# Edits to a minibinder against a DUF1508 protein

The target was a DUF1508 domain-containing protein from Clostridiaceae.

Target sequence: MAFFQVKLNPSGRFYFVFCHQEDFSMVSRSYADRAQLEESIVQLRKFSDLYEIIDRHPPAFYPCFLIHKECSGQVFFQAYGLKGDLIMTSMPFHTLAECQKAIAALKQRAKDSKVQDLT

Starting binder sequence: DSAIFRIFDRLEEIRDSLKAVVRRRGLDPDDFRFSALVRFSDGAGPDDDGSGIEIAALRVRDLDDGESVEIPLSNSIDAAEDAFERFLRRRRRR

Modelled complex:
């Protein structure tokens, strides 16, 4: 089961999470404006399957998923939107393969994922 | 819709037509990867009217041999299909 959840943080700003079954999650940046958050969800739902996958900063193309490798050996990715802005950051993964599978799952499932309003 | 959303709608339209070409040739669309190539002219995101977009194309990668073709957004559907058909014909090495 894959879904988005819209939430408020303690300072009253909006954010959303994407949850894929029980295997990974991602957290968005914070938004003052709910409409901007909603546009970010729409673009992920509609177009994330066309996002390029990039492993070198800075990205040459937007939108994209940008893969990061940390000194610890952990890997994570970020989603950059249609206007080149950071939208979401994933949880860390133990391996590149797990990270790549998570990107593939997001690209496959986002269009059909429901949006839960928890504000 | 913003101009960038319309660009992506068009790229999806091209992608879907190319997937139909793949199927008509008896191939599996899952053996290909389709991705948007959009680059901004000054590193900033585009304005709502699409200004600042330098390159827009659909990349199709053949996962079997790693080769790819880039199809400009400006192509008509017929031109895009023709370019992709030429790309597919390169596989017939007989």
């Amino acid at each position: 089961m894959a879904f988005f959840q819209v939430k408020l943080n303690p300072s009253g700003r909006f954010y959303f999470v994407f949850c894929h079954q029980e295997d990974f999650s991602m957290v968005s940046r914070s938004y003052a404006d709910r409409a901007q958050l909603e546009e970010s969800i729409v673009q992920l739902r509609k177009f994330s399957d066309l996002y390029e996958i990039i492993d070198r900063h800075p990205p040459a193309f937007y939108p994209c998923f940008l893969i990061h490798k940390e000194c610890s050996g952990q890997v994570f990715f970020q989603a950059y939107g249609l206007k080149g802005d950071l939208i979401m950051t994933s949880m860390p993964f133990h391996t590149l393969a797990e990270c790549q599978k998570a990107i593939a799952a997001l690209k496959q499932r986002a269009k059909d994922s429901k949006v839960q309003d928890l504000t | 819709d913003s101009a960038i959303f319309r660009i992506f709608d068009r790229l999806e339209e091209i992608r879907d037509s190319l997937k139909a070409v793949v199927r008509r040739r008896g191939l599996d669309p899952d053996d290909f990867r389709f991705s948007a190539l959009v680059r901004f002219s000054d590193g900033a995101g585009p304005d709502d009217d699409g200004s600042g977009i330098e390159i827009a194309a659909l990349r199709v990668r053949d996962l079997d041999d790693g080769e790819s073709v880039e199809i400009p957004l400006s192509n008509s559907i017929d031109a895009a299909e023709d370019a992709f058909e030429r790309f597919l014909r390169r596989r017939r090495r007989r």

All structures and binding outcomes described here were predicted by computation, and none was measured.

1. The first candidate changed I to N at position 4 and R to D at position 15, both in the binder's first helix, and was predicted to be neutral. Position 4 moved from target L82 to K83, while D15 still lay against target L50 but lacked arginine's salt bridge to D49. A new bridge from binder E12 to target K46 may have compensated. The starting design remained the reference.

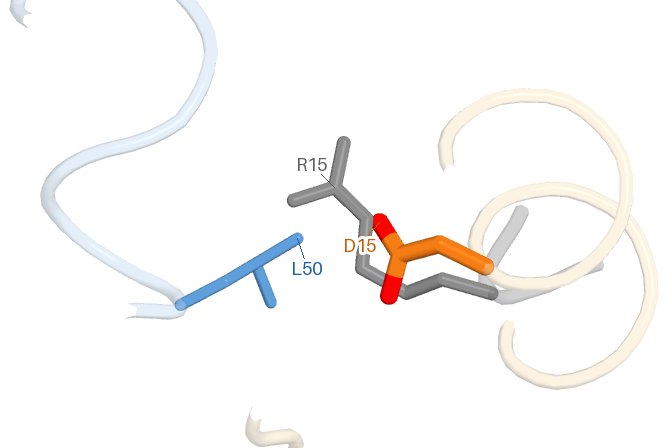
R to D at position 15 beside target L50, with the old binder laid onto the new pose, the old side chain gray, the new one orange and the target blue. Only one of the repeated predictions is pictured each time, with dashes for its possible hydrogen bonds; the description keeps to bonds found in a majority of the models.

2. Changing F to Y at position 40 in the first strand and L to E at position 58 in the second was predicted to diminish binding sharply. F40 had rested against target Y62, L82 and K83, whereas L58 had only grazed target L50. The candidate could not be placed reliably, so no new contacts explained the loss.

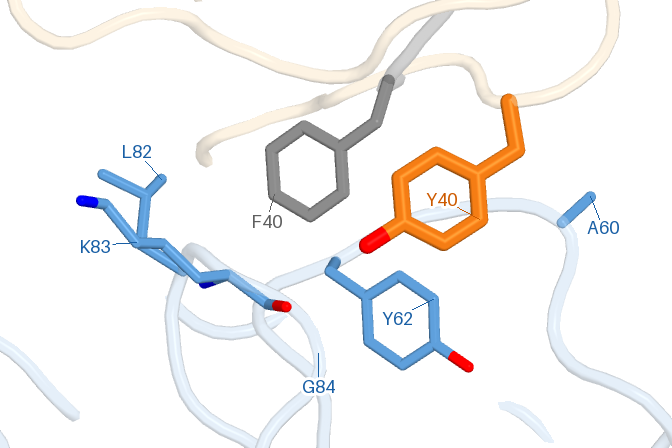
F to Y at position 40, with target Y62, L82 and K83.

3. Two first-strand edits, F to D at position 34 and F to K at position 40, were predicted to be deleterious. Position 34 stayed at the fringe of target D49 and L50, while K40 lost target Y62 and hardly reached L82 and K83. Lost aromatic packing was a plausible cause, and each edit also brought like charges near one another.

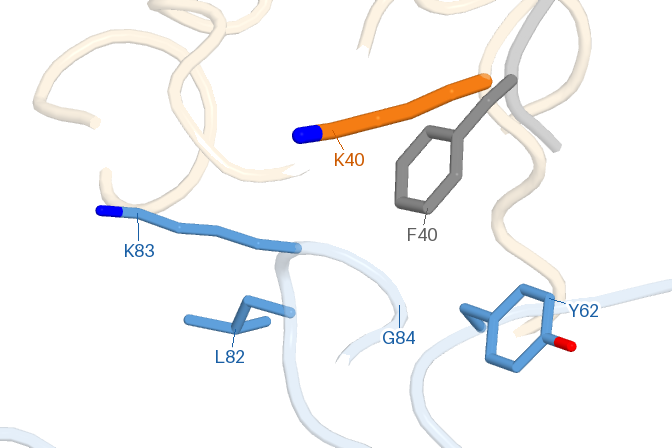
F to K at position 40, with target Y62, L82, K83 and G84.

4. In the first helix, F to Y at position 5 and F to M at position 8 were predicted to boost binding greatly. F5 had contacted target V42, F47 and L82, but Y5 only brushed E39. M8 kept target F47 and L82 and let go of P63. Binder L11 now reached F47 and L82 too, and binder E12 replaced D9 in the salt bridge to target K46. Flexible methionine may have let the helix settle better, though neither edit was tried alone. This candidate became the reference.

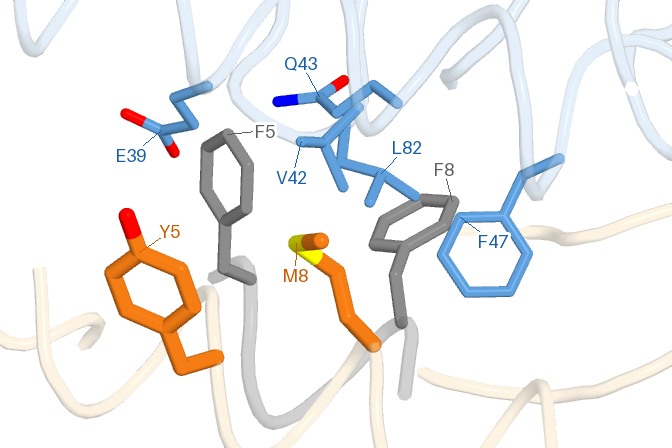
F to Y at position 5 and F to M at position 8 near target E39, F47 and L82, with the old binder laid onto the new pose.

5. A large loss of binding was predicted for E to W at helix position 12 with F to E at strand position 40. W12 lay on target L50, giving up the K46 salt bridge and F47 contact. E40 found no stable partner where phenylalanine had met target Y62, K83 and G84. The binder shifted, and its L11 left target F47 and L82.

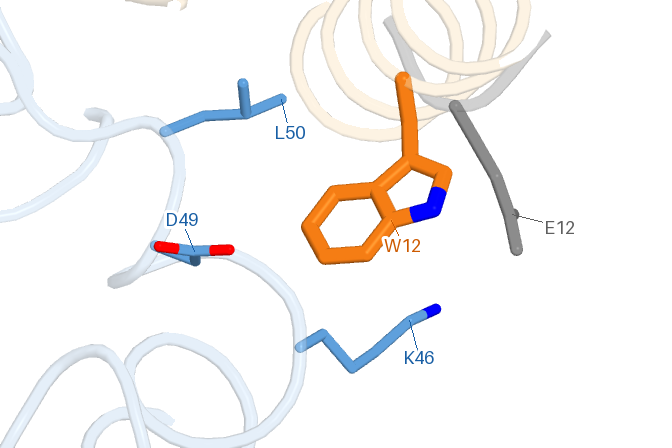
E to W at position 12 near target K46, D49 and L50, with the old binder laid onto the new pose.

6. The helix edits I to V at position 4 and M to Q at position 8 were predicted to diminish binding. V4 retained target L82 and K83. Q8 kept target F47 and hydrogen-bonded to Q43, but both it and binder L11 lost L82. The polar bond probably did not repay the lost hydrophobic packing.

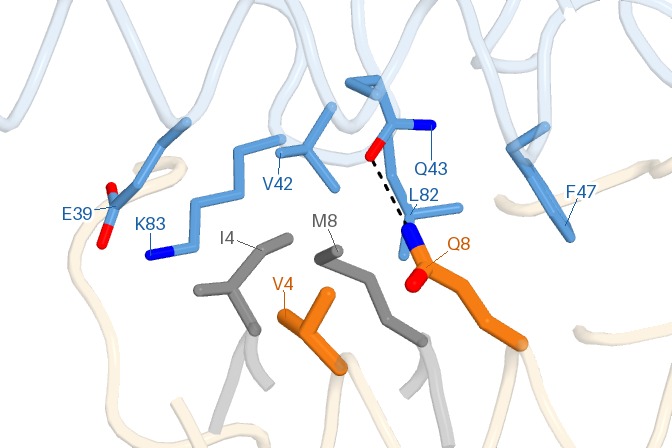
I to V at position 4 and M to Q at position 8, with target Q43, F47, L82 and K83.

7. Pairing I to D at helix position 4 with F to L at strand position 40 was predicted to be deleterious. D4 added a salt bridge to target K83, but the smaller L40 held only K83, losing Y62 and G84. Binder Y5 gained contacts, while L11 lost packing and E12 its salt bridge. The losses apparently outweighed the gains.

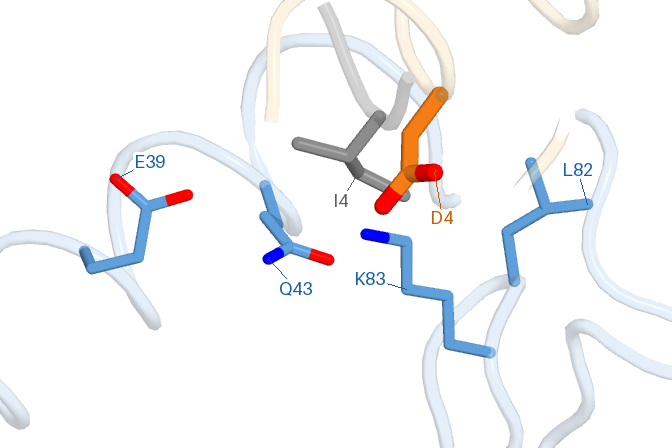
I to D at position 4, with target E39, Q43, L82 and K83.

8. In the first strand, A to Y at position 36 and L to M at position 37 were predicted to be strongly deleterious. A36 had made a backbone hydrogen bond to target L50 and nestled against L50 and P63, while L37 had covered target F61. No dependable pose emerged, but tyrosine may have been too large for alanine's place.

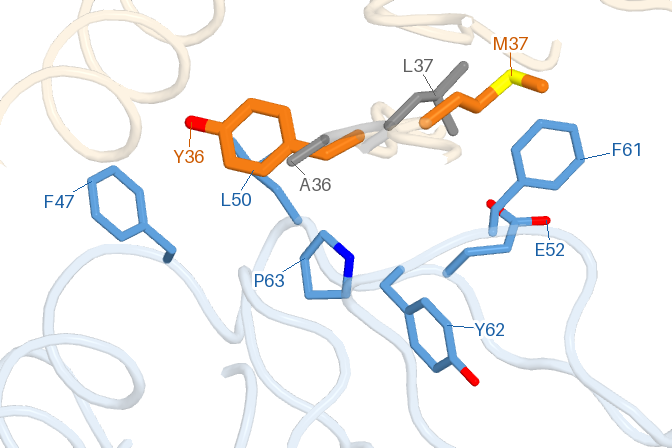
A to Y at position 36 and L to M at position 37, with target L50, F61 and P63.

9. The next candidate combined A to Y at position 36 with L to Q at position 37, and was predicted to diminish binding severely. Again the strand's placement on target L50, F61 and P63 was uncertain. The shared tyrosine was the likelier cause, although it was never isolated.

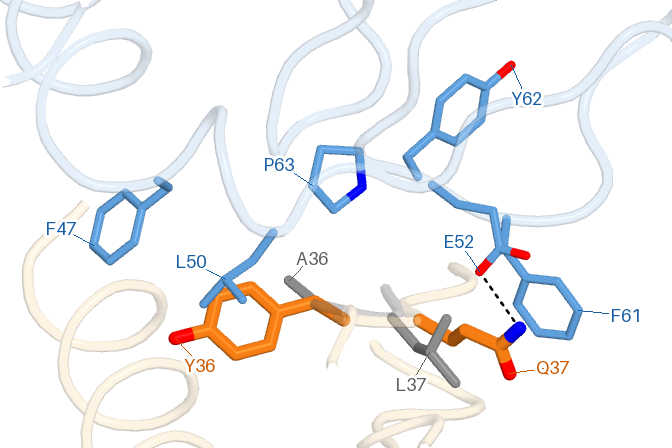
A to Y at position 36 and L to Q at position 37, with target L50, F61 and P63.

10. Changing K to S at position 19 in the first helix and I to F at position 55 in the second strand was predicted to be neutral. S19 dropped the salt bridge to target D49, and F55 leaned on target F61 as isoleucine had. The bridge seemed dispensable, and the reference stayed unchanged.

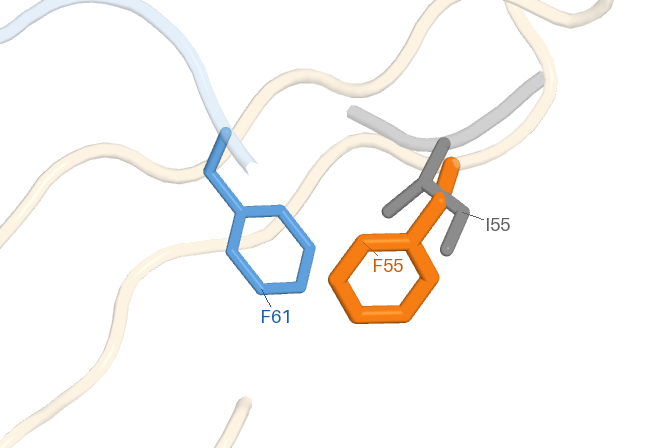
I to F at position 55, with target F61.

11. Predicted binding was about the same after K to E at helix position 19 and L to F at strand position 37, and neither edit was kept. E19 lost the bridge to target D49, while F37 preserved the contact with target F61. That ring appeared to accept either an aliphatic or an aromatic neighbour.

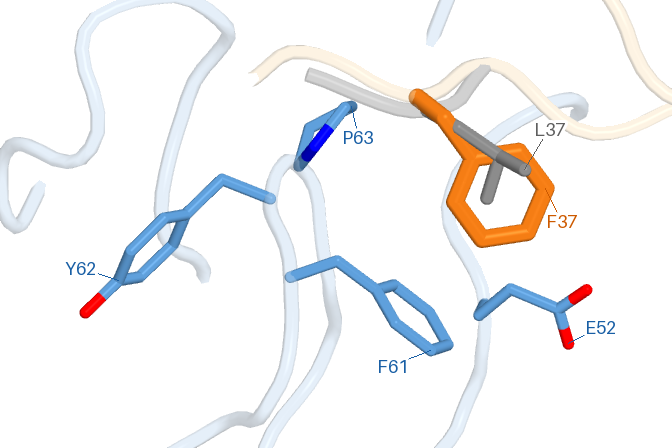
L to F at position 37, with target E52, F61, Y62 and P63.

12. The edits I to L at position 4 in the first helix and A to E at position 79 in the second were predicted to be neutral. L4 kept target L82 and K83, as expected of a similar hydrophobic side chain, and also reached E39. Position 79 had no lasting target contact before or after. The reference was retained.

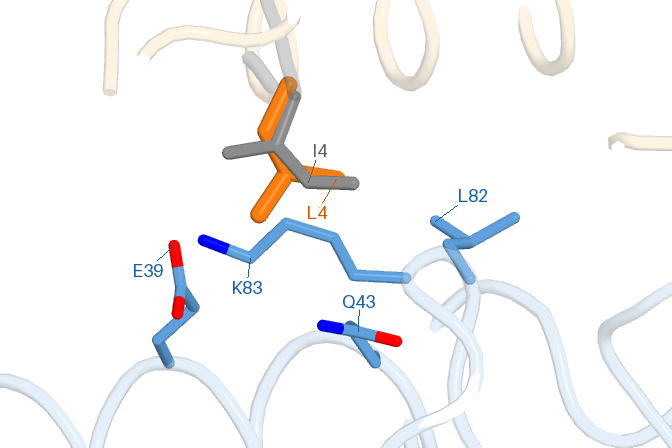
I to L at position 4, with target E39, Q43, L82 and K83.

13. Together, L to A at helix position 11 and V to I at strand position 38 were predicted to be beneficial. A11 surrendered target F47 and L82 and merely skimmed L50, while I38 kept the backbone hydrogen bond to target Y62. Binder Y5 now settled against target Q43, F47 and L82, and binder K19 lost its bridge to D49. Less bulk at 11 and more at 38 may have reseated the helix, but their contributions could not be separated. This candidate became the reference.

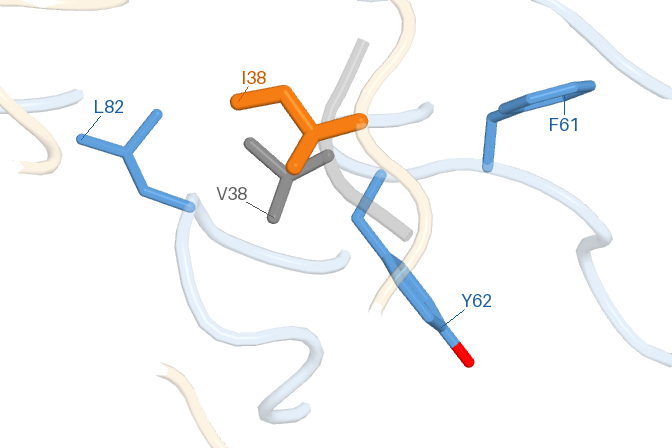
V to I at position 38, with target F61, Y62 and L82.

14. The strand edits A to L at position 36 and F to Y at position 40 were predicted to diminish binding. Both residues kept their contacts, with L36 adding target P63 and Y40 a hydrogen bond to the backbone of target L82. However, binder M8 lost P63 and binder Y5 lost target Q43, suggesting that a bulkier strand competed with the helix.

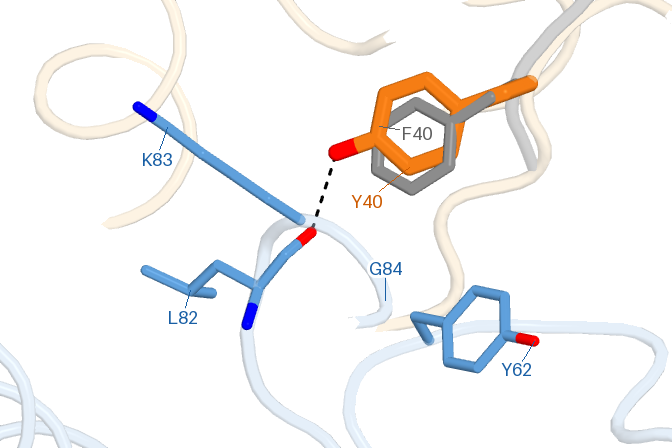
F to Y at position 40, with target Y62, L82, K83 and G84.

15. Changing M to V at position 8 and E to D at position 12 in the helix was predicted to be deleterious. V8 held target F47 and L82 but lost L50 and P63, and D12 held target L50 but lost F47. Both side chains were probably too short to span this patch.

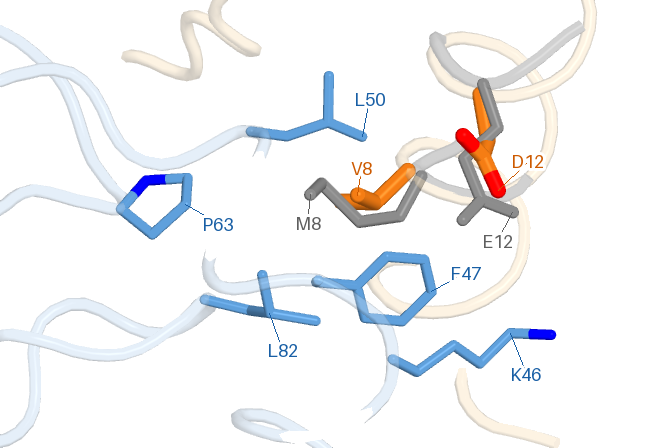
M to V at position 8 and E to D at position 12, with target F47, L50, P63 and L82.

16. With E to L at helix position 12 and L to K at position 58 in the second strand, binding was predicted to diminish. L12 preserved the packing against target F47 and L50, while K58 lost a faint contact with L50. Elsewhere, binder F40, I55 and R59 parted from target K83, F61 and E52, respectively. The sheet seemed to sit less favorably, despite a new backbone bond from F40 to target A60.

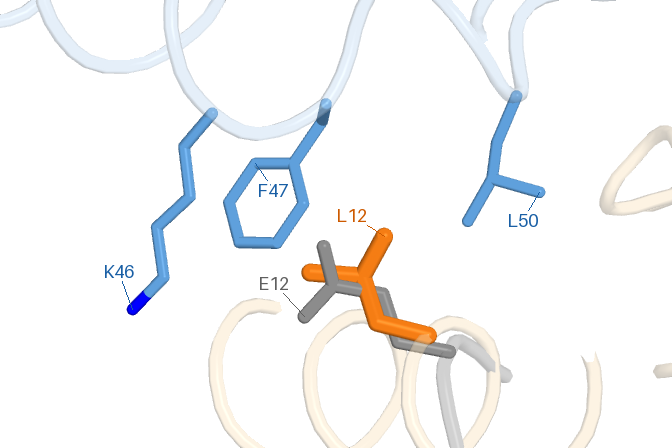
E to L at position 12, with target K46, F47 and L50.

17. Combining M to W at helix position 8 with R to K at strand position 39 was predicted to be strongly deleterious. W8 kept all of methionine's partners and added target Y51, K39 stayed on target F61, and binder Y5 lost target Q43. Tryptophan may have crowded the site, but the contacts did not explain so large a loss.

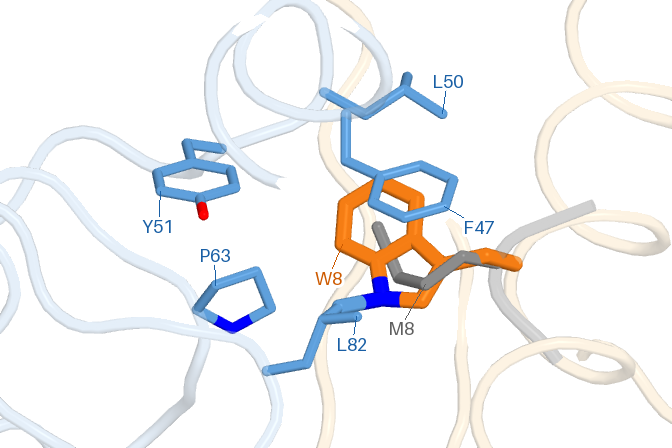
M to W at position 8, with target F47, L50, Y51, P63 and L82.

The best design was candidate 13, which carried F to Y at position 5, F to M at position 8, L to A at position 11 and V to I at position 38. It was predicted to bind far better than the start, with a confidently modelled interface.

Final sequence: DSAIYRIMDRAEEIRDSLKAVVRRRGLDPDDFRFSALIRFSDGAGPDDDGSGIEIAALRVRDLDDGESVEIPLSNSIDAAEDAFERFLRRRRRR

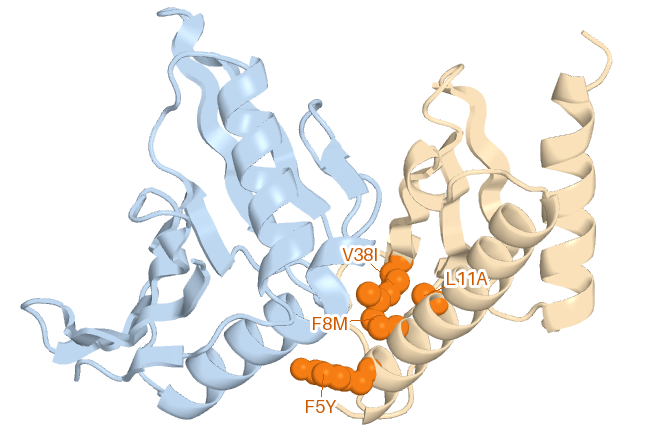
The final complex, with the target pale blue, the binder pale orange and side chains that differ from the start as orange spheres.

Against this target, the predictions favored a helix covering the hydrophobic patch of F47, L50, P63 and L82. Binder position 8 did best with methionine, long, flexible and nonpolar, accompanied by tyrosine at 5 and a small alanine at 11. Glutamate at 12 reached target F47 and L50, while position 4 was more tolerant.

Beside the helix, they favored a strand bonded through its backbone at positions 36 and 38 to target L50 and Y62, with alanine at 36, isoleucine at 38 and phenylalanine at 40 against target Y62 and K83. Binder positions 37 and 55 accepted aliphatic or aromatic side chains on target F61, and binder S35 and R59 supplied polar partners for target E52. Individual salt bridges to target D49 seemed to matter little.

The predictions argued against polar, short or very bulky residues at binder position 8, enlarging 36, placing a charge at 58, and replacing E12 or F40. Because every candidate carried two edits, these single-position preferences remain inferences.